# Variants of a minibinder against the thioesterase YigI

The target was the bacterial medium/long-chain acyl-CoA thioesterase YigI.

Target sequence: MSPSHSSNTSITSNTGNADPASGAAIEFEPEFVTGLKKVFEEMVVFNKVLGLRITQINSAEVRGRIDMKPSLVGHFSFNRIHGGVISAGLDAMGGLAVMAAIGARHMDETPLQRLQRFAKLGTIDLRVDYLRPGIGEYFELRAEVMRLGSRVASTRMEFWGADGKLLSTGAGAYIVS

Starting binder, 63 residues: DVVDVDDDGGRRRTRRRLNRFEYQFLLNLLRASKDDGAFPDVVVTVPSVDDDGDVIVDVEEPR

No measured affinities support what follows: the structures and the binding outcomes alike were computed.

## 1. Asn28Glu + Ser33Leu + Ala38Val

Three mutations were made in the starting binder, the first parent sequence. Asn28 and Ser33, on helix 1, made only marginal contact with the target's Met43 and Lys38, respectively. Ala38, in the following loop, had no lasting contact.

Asn28Glu + Ser33Leu + Ala38Val likely favors complex formation, and by a large margin in the prediction. All three mutations were carried forward. Leu33 now packed against target residues Thr34, Gly35 and Lys38, and Val38 against Glu31 and Thr34, while Glu28 stayed marginal. The backbone hydrogen bond from binder Ala32 to target Lys38 was lost. The added nonpolar contact probably outweighed that loss, though the mutations were not separated.

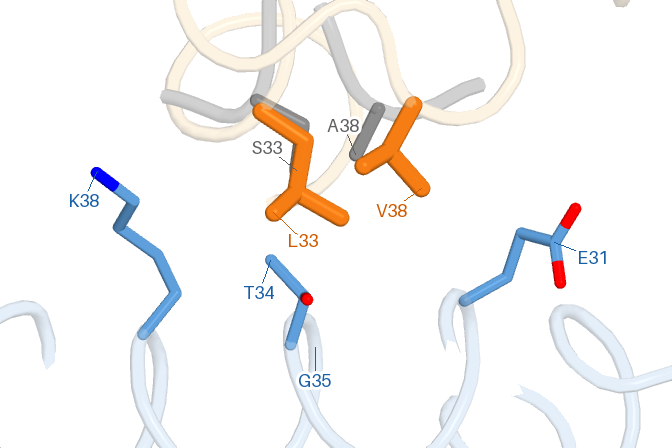
Close-up of Ser33Leu and Ala38Val near target residues Glu31, Thr34, Gly35 and Lys38, with old side chains in gray, new ones in orange and the target in blue. In every panel, a dashed line is a polar contact in that particular model; the text goes by what most predictions agree on, which may be fewer bonds.

## 2. Ala32Leu + Phe39Val + Glu61Arg

Helix residue Ala32 packed against target Lys38 and Met43. Loop residue Phe39 covered Glu31, Pro111, Leu112 and Leu115 of the target, and Glu61, on strand 3, packed against Thr110 and hydrogen-bonded to it.

Ala32Leu + Phe39Val + Glu61Arg in the binder was expected to lower affinity for the target greatly, and the parent sequence was kept. The model settled on no reliable placement, so the new contacts cannot be read. Valine offers less nonpolar surface than phenylalanine, which may have contributed, but three changes were made together.

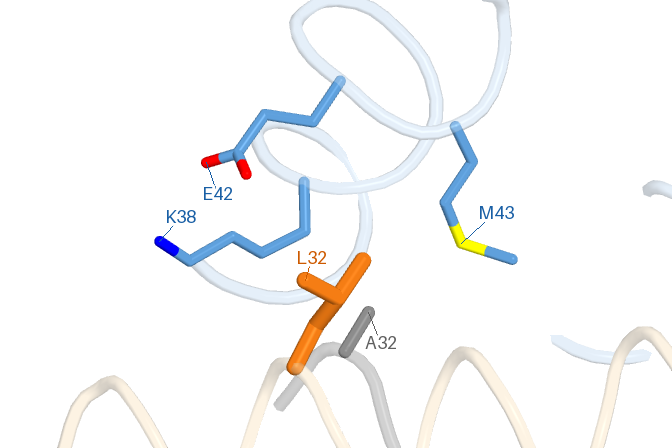
Close-up of Ala32Leu near target residues Lys38, Glu42 and Met43.

## 3. Phe21Tyr

Phe21 sits on helix 1 and had no lasting contact with the target in the parent sequence. The mutation kept the aromatic ring and added a hydroxyl group.

Under Phe21Tyr, the predicted affinity of this binder did not move appreciably, and the parent sequence was retained. Tyr21 also lacked a stable target contact. The likely reason is that the added polar group met nothing on the target.

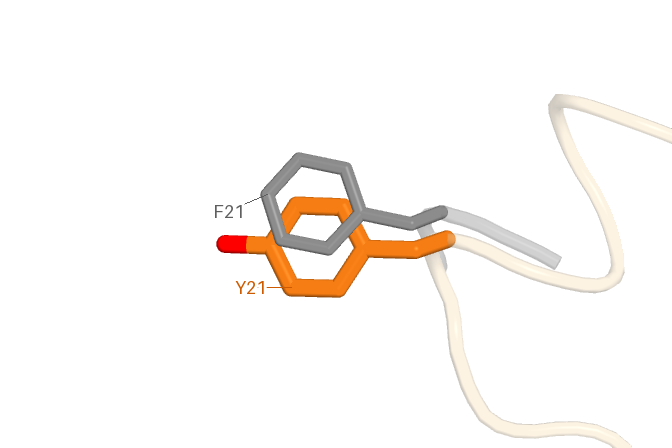
Close-up of Phe21Tyr; no target residue is close enough to be drawn.

## 4. Leu26Asn + Leu33Lys + Phe39Val

Two helix 1 leucines and the loop phenylalanine were changed together. Leu26 packed against target Leu112; Leu33 lay against Thr34, Gly35 and Lys38; Phe39 covered Glu31, Pro111, Leu112 and Leu115.

Summed up in a word, the predicted effect of Leu26Asn + Leu33Lys + Phe39Val was worse, and by a wide margin. The parent sequence stood. No trustworthy bound arrangement emerged from which to read contacts. Lys33 would bring positive charge toward the target's own Lys38, a plausible liability, but its share of the loss was not isolated.

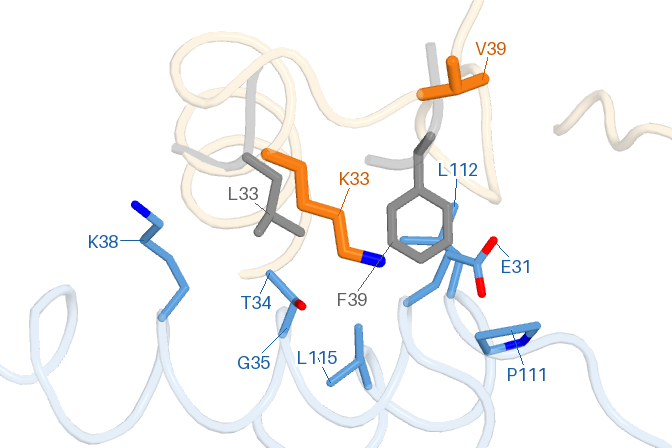
Close-up of Leu33Lys and Phe39Val, with the variant laid onto the earlier design's pose, near target residues Glu31, Thr34, Gly35, Lys38, Pro111, Leu112 and Leu115.

## 5. Phe39Lys

This variant changed the loop phenylalanine alone. In the parent sequence, Phe39 packed against target residues Glu31, Pro111, Leu112 and Leu115.

Versus the parent sequence, Phe39Lys was predicted to bind far worse, and it was not adopted. Lys39 held no lasting target contact. Binder Leu33 also lost its packing on Gly35 and Lys38, while Leu29 gained contact with Leu112 and Asp36 with Lys38. A charged side chain is probably a poor substitute for an aromatic one beside Pro111, Leu112 and Leu115.

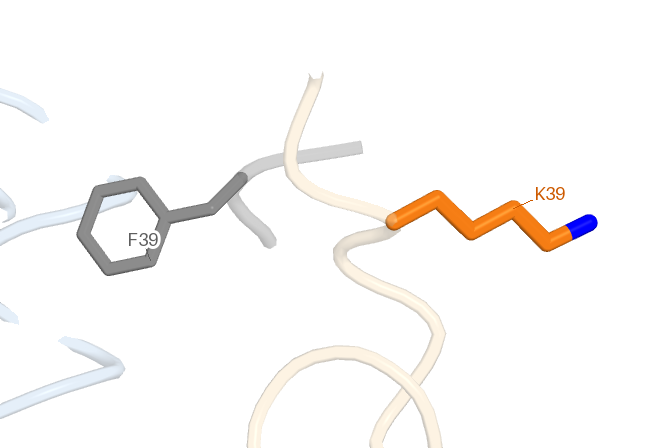
Close-up of Phe39Lys, with the old binder laid onto the new pose; no target residue is close enough to be drawn.

## 6. Arg12Val + Ala32Leu + Asp36Phe

Arg12, on strand 1, lay at the margin of target Thr110 and Gln113. On helix 1, Ala32 packed against Lys38 and Met43, and Asp36 packed against Thr34 while forming a salt bridge with Lys38.

Arg12Val + Ala32Leu + Asp36Phe likely disfavors complex formation, according to the prediction, and the parent sequence remained in place. Leu32 kept both of alanine's contacts. Phe36 packed against Lys38 but could not form the salt bridge, and Val12 had no stable contact. Elsewhere, binder Leu33 lost Thr34, Asp1 gained a salt bridge with Lys120, and Glu61 gained packing on Leu112. The lost charge pairing is a reasonable suspect, not an isolated cause.

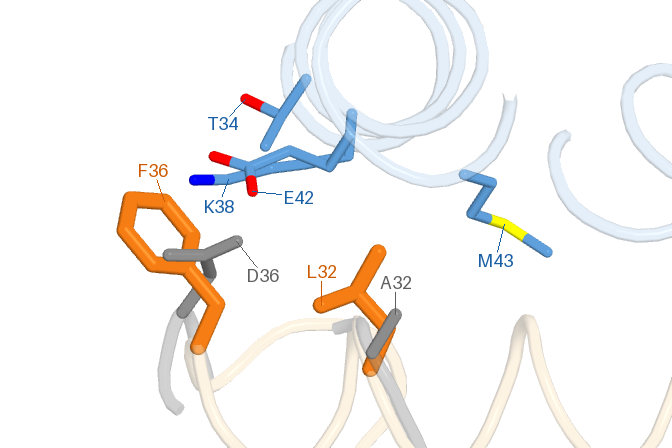
Close-up of Ala32Leu and Asp36Phe near target residues Thr34, Lys38, Glu42 and Met43.

## 7. Arg12His + Leu26Val + Val59Ala

Arg12 again had only marginal contact with target Thr110 and Gln113. Leu26, on helix 1, packed against Leu112, and Val59, on strand 3, skirted the same target leucine.

Arg12His + Leu26Val + Val59Ala in the binder was expected to lower affinity for the target by a large amount. The parent sequence was unchanged. The predicted complex was too uncertain to give contacts. Two of the mutations trimmed nonpolar side chains near Leu112, which may have weakened packing there.

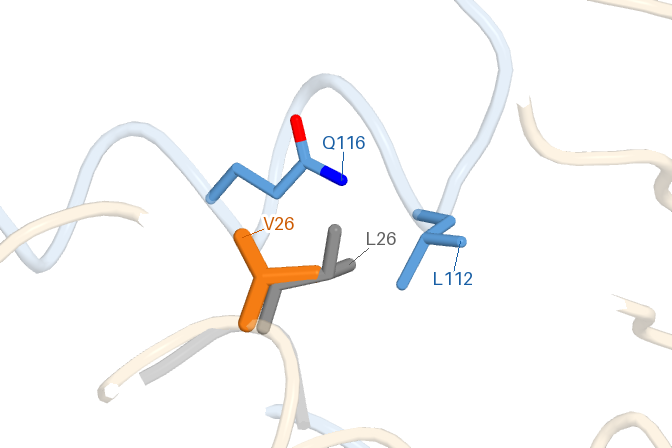
Close-up of Leu26Val near target residues Leu112 and Gln116.

## 8. Asp6Thr

Asp6 lies in the loop near the start of the binder and had no lasting target contact. Threonine removed its negative charge.

Under Asp6Thr, the affinity of this binder was predicted to stay about where it was, and the mutation was not carried forward. Thr6 remained without stable contact, although binder Asp36 no longer packed against target Thr34. The site's distance from the interface probably explains the small effect.

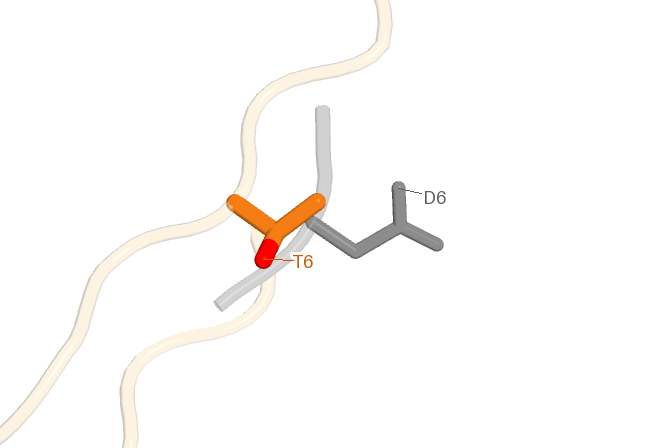
Close-up of Asp6Thr, with the old binder laid onto the new pose; no target residue is close enough to be drawn.

## 9. Leu29Asn

Leu29, on helix 1, packed against target residues Met43 and Leu115. Asparagine put a polar side chain in its place.

In a word, Leu29Asn was predicted to be neutral, and the parent sequence was kept. Asn29 packed against Val39, Met43 and Phe118. Binder Glu22 lost its backbone hydrogen bond to Gln116, and Phe25 lost Val39 and Met43. In return, Arg12 packed against Thr110, while the side chains of Thr14 and Arg16 hydrogen-bonded to Gln113, Arg16 to its backbone. These gains may have offset the losses.

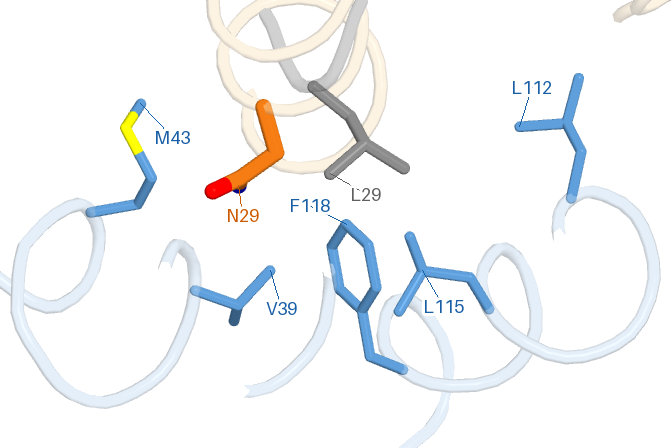
Close-up of Leu29Asn near target residues Val39, Met43, Leu112, Leu115 and Phe118.

## 10. Glu61Phe

Glu61, on strand 3, both packed against target Thr110 and hydrogen-bonded to it. Phenylalanine replaced this charged side chain with an aromatic one.

Versus the parent sequence, Glu61Phe was predicted to bind worse, and it was set aside. Phe61 packed against Thr110 and Leu112, and binder Leu29 also gained contact with Leu112. However, Phe25 lost Val39, Asp36 lost Thr34 and Phe39 lost Leu115. Phenylalanine cannot replace the side-chain hydrogen bond to Thr110, which probably mattered more than the extra packing.

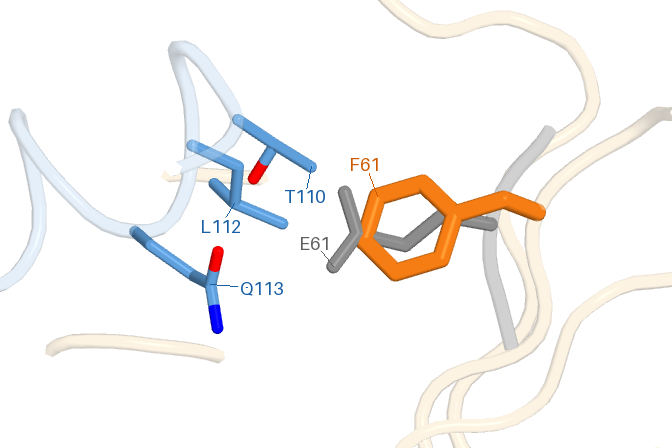
Close-up of Glu61Phe near target residues Thr110, Leu112 and Gln113.

## 11. Phe25Val

Phe25, on helix 1, packed against target residues Val39, Met43, Gln116, Phe118 and Ala119. Valine was a smaller nonpolar replacement.

Phe25Val likely favors complex formation, a plain improvement in the prediction, and Val25 entered the parent sequence. Val25 touched only Phe118 and Ala119. Binder Glu22 lost its backbone hydrogen bond to Gln116, Leu26 lost Leu112 and Leu29 lost Leu115. Arg12 gained packing on Thr110, and Thr14 both packed against Gln113 and hydrogen-bonded to it. The contacts do not clearly explain the improvement.

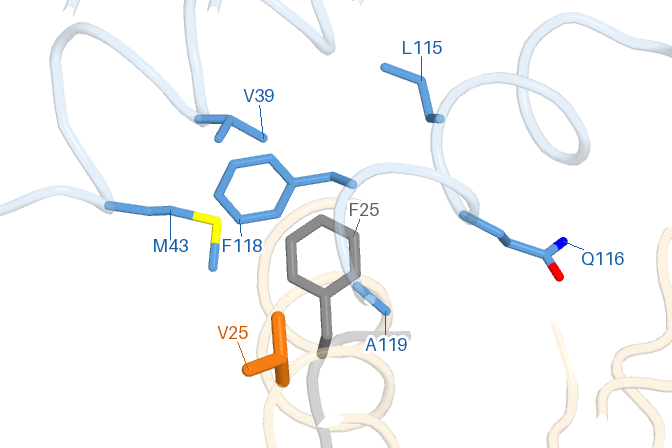
Close-up of Phe25Val near target residues Val39, Met43, Leu115, Gln116, Phe118 and Ala119.

## 12. Val2Tyr + Leu30Asn + Val38Tyr

Val2, in the first loop, was at the edge of contact with target Arg117. Leu30, on helix 1, packed against Leu112, and Val38, in the loop after that helix, packed against Glu31 and Thr34.

Val2Tyr + Leu30Asn + Val38Tyr in the binder was expected to lower affinity for the target severely, so the parent sequence persisted. No dependable pose was available to show the new contacts. Placing polar asparagine opposite Leu112 may have been unfavorable, but the two tyrosines could equally have contributed.

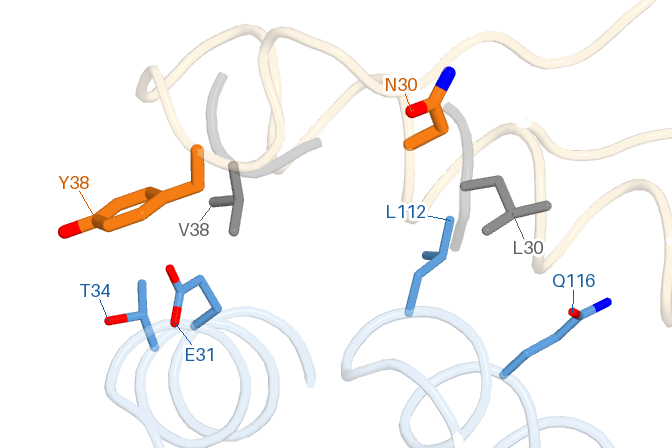
Close-up of Leu30Asn and Val38Tyr near target residues Glu31, Thr34, Leu112 and Gln116.

## 13. Arg16Pro + Glu28Arg + Phe39Asp

On strand 1, the Arg16 side chain hydrogen-bonded to the backbone of target Gln113 and to Gln116, against which it also packed; it lay close to the like-charged Arg117. Glu28 had slight contact with Met43, and Phe39 covered Glu31, Pro111, Leu112 and Leu115.

Under Arg16Pro + Glu28Arg + Phe39Asp, the affinity of this binder was predicted to move sharply downward. None of the mutations was adopted. The binding arrangement could not be resolved with confidence. Asp39 would put a negative charge where an aromatic ring had met a largely nonpolar patch and Glu31, a likely but unisolated problem.

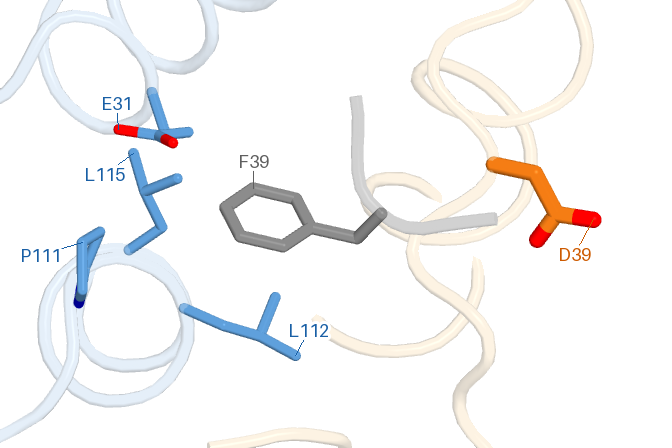
Close-up of Phe39Asp, with the variant laid onto the earlier design's pose, near target residues Glu31, Pro111, Leu112 and Leu115.

## 14. Glu61Leu

In the current parent sequence, Glu61 hydrogen-bonded to target Thr110 and packed against both Thr110 and Leu112. Leucine retained bulk but removed the charge.

If Glu61Leu had to be summed up in a word, the prediction would be worse, and strongly so. The parent sequence was retained. Leu61 kept only the packing on Thr110. Thr14 lost its packing and hydrogen bond to Gln113, and Arg16 lost its hydrogen bond to that residue's backbone. Phe21 gained Ala119, Leu26 gained Leu112, and Glu22 regained its backbone hydrogen bond to Gln116. As a nonpolar side chain, leucine could not preserve the hydrogen bond to Thr110, a probable part of the loss.

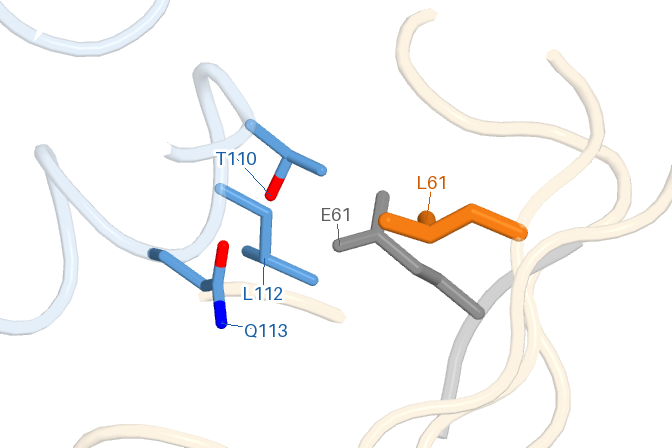
Close-up of Glu61Leu near target residues Thr110, Leu112 and Gln113.

## 15. Arg16Gln + Val25Phe + Pro47Val

Arg16 hydrogen-bonded to Gln116 and to the backbone of Gln113, and packed against Gln116 near the target's Arg117. Val25 packed against Phe118 and Ala119. Pro47, on strand 2, had no lasting target contact.

Versus the parent sequence, Arg16Gln + Val25Phe + Pro47Val was predicted to bind better, and all three mutations were carried forward. Gln16 kept the hydrogen bond to Gln116, Phe25 again reached Val39, Met43, Gln116, Phe118 and Ala119, and Val47 remained without stable contact. Phe21 gained Ala119, Leu26 gained Leu112 and Leu29 gained Leu115. Thr14 lost its contacts with Gln113, and Arg17 its backbone hydrogen bond to Lys120. Removing positive charge near Arg117 may have helped, but no single mutation can be credited.

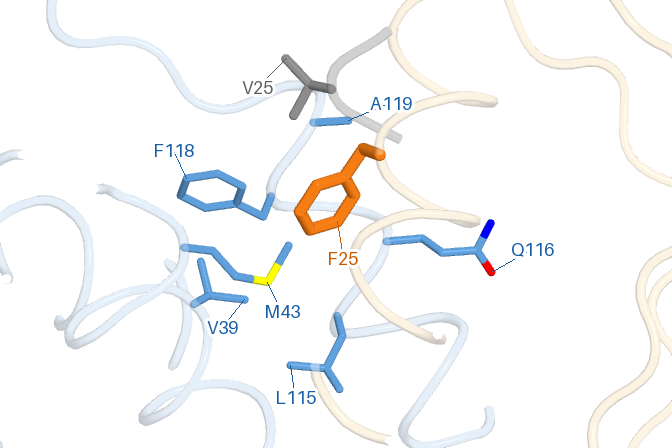
Close-up of Val25Phe near target residues Val39, Met43, Leu115, Gln116, Phe118 and Ala119.

## 16. Asp1Glu + Val5Glu + Asp6Val

All three positions lie in the binder's first loop, and none had a lasting target contact in the parent sequence. The mutations redistributed charge within that loop.

Asp1Glu + Val5Glu + Asp6Val likely leaves complex formation nearly unaffected, and the parent sequence was kept. Glu1, Glu5 and Val6 all remained without stable contacts, which probably accounts for the small predicted effect.

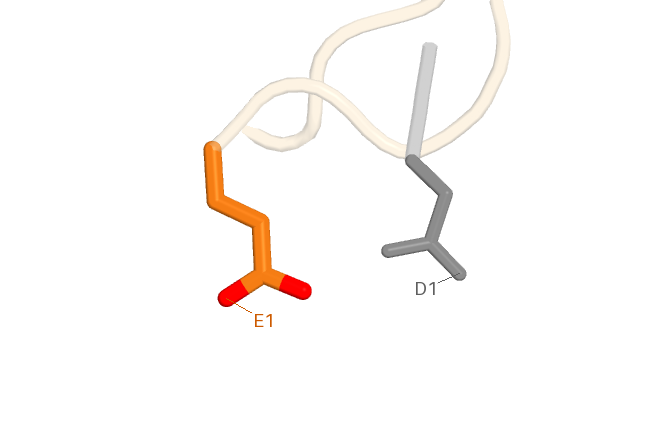
Close-up of Asp1Glu, with the old binder laid onto the new pose; no target residue is close enough to be drawn.

## 17. Val2Ile + Val5Glu + Thr14Ser

Val2 and Val5, in the first loop, had no lasting target contact. Thr14, on strand 1, touched target Gln113 only slightly.

Val2Ile + Val5Glu + Thr14Ser in the binder was expected to leave affinity for the target roughly intact, and the parent sequence did not change. Ile2 packed against Gln113, while Glu5 and Ser14 met that residue only marginally. The modest contact gained by Ile2 was probably too little to matter.

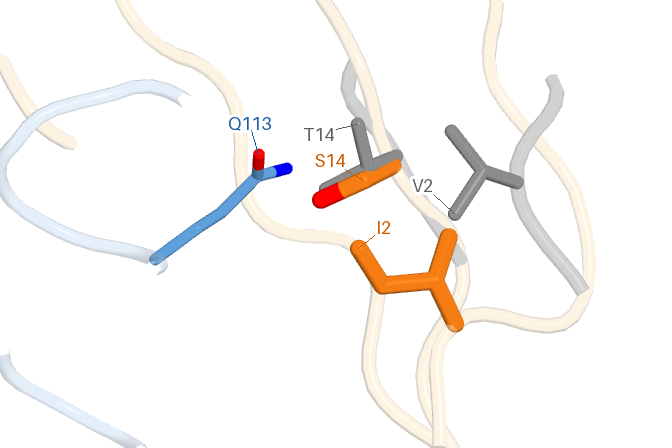
Close-up of Val2Ile and Thr14Ser near target residue Gln113, with the old binder laid onto the new pose.

## 18. Thr14Ser + Leu27Val + Arg63Ala

Thr14 had marginal contact with target Gln113. Leu27, on helix 1, and Arg63, in the closing loop, had no stable target contact.

Under Thr14Ser + Leu27Val + Arg63Ala, the affinity of this binder was predicted to hold about steady, and the mutations were not adopted. Ser14 kept the slight contact with Gln113; Val27 and Ala63 gained none. The changes probably had little effect because they left the interface almost untouched.

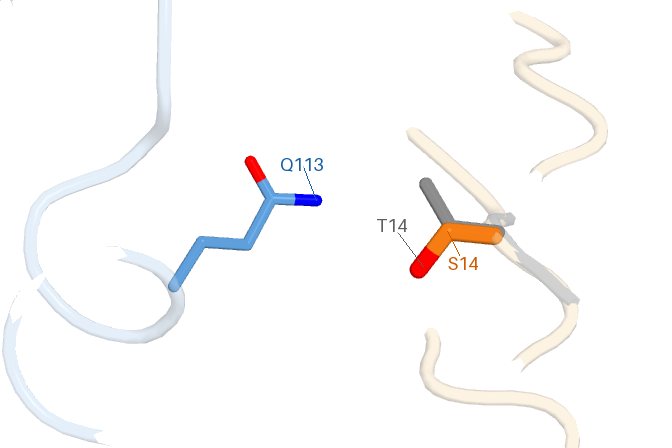
Close-up of Thr14Ser near target residue Gln113.

## 19. Val5Glu

This variant tested the loop mutation Val5Glu alone. Val5 had no lasting contact with the target.

In a word, Val5Glu was predicted to be neutral, and the parent sequence was retained. Glu5 also lacked stable contact, although binder Asp1 gained a salt bridge with target Lys120. That new charge pairing evidently brought no clear predicted benefit.

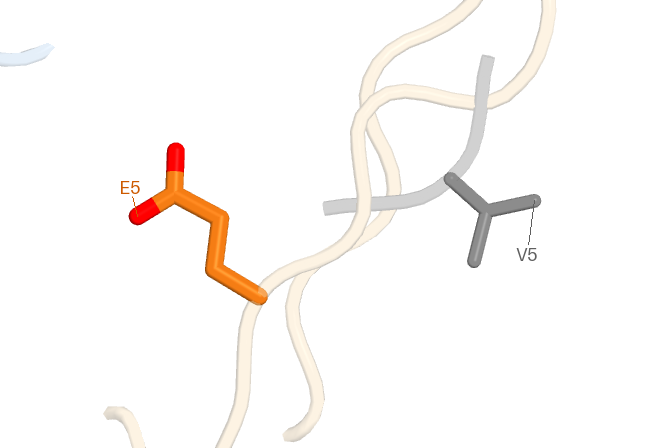
Close-up of Val5Glu, with the old binder laid onto the new pose; no target residue is close enough to be drawn.

## Overall best design

The best design overall was the variant from section 15, predicted to bind far better than the starting binder. It differs from the start by Arg16Gln, Asn28Glu, Ser33Leu, Ala38Val and Pro47Val; position 25 is again phenylalanine.

Final binder sequence: DVVDVDDDGGRRRTRQRLNRFEYQFLLELLRALKDDGVFPDVVVTVVSVDDDGDVIVDVEEPR

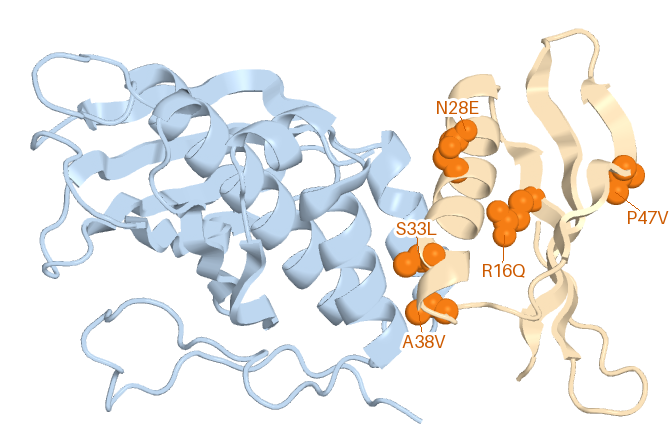
The whole final complex, with the target in pale blue, the binder in pale orange and the side chains that differ from the start as orange spheres.

## What this target wants from a binder

The predictions favor a largely nonpolar helix 1 backed by a few polar contacts. In the final model, binder Leu26, Leu30 and Val42 meet target Leu112, and Leu33 and Val38 pack around Thr34. Variants that altered Leu26, Leu30, Leu33 or Val38 after the first round fared much worse, but always in combinations. Leu29 was more forgiving: asparagine alone was nearly neutral.

Phe39 is the clearest aromatic position. Lysine alone was strongly unfavorable, and combinations containing valine or aspartate there also did badly. Position 25 is less simple: valine improved one parent sequence, yet phenylalanine returned within a later improved combination. Either can be accommodated, depending on the surrounding sequence.

Glu61 is best kept for its hydrogen bond to Thr110; phenylalanine and leucine each lowered predicted affinity on their own. Asp36 pairs with Lys38 and Glu22 with Lys120, so negative charge suits both places, though Asp36 was changed only in a combination and Glu22 never. At position 16, glutamine can keep a hydrogen bond to Gln116 without adding positive charge near Arg117, but its separate benefit is unproven.

The predictions advise against replacing Phe39 with a charged residue or Glu61 with a nonpolar one. They suggest caution about losing the charge at Asp36 or adding positive charge near Lys38. Changes at Val5, Asp6 and Phe21 had little predicted effect when tested alone, so those sites offer freedom but little evident leverage.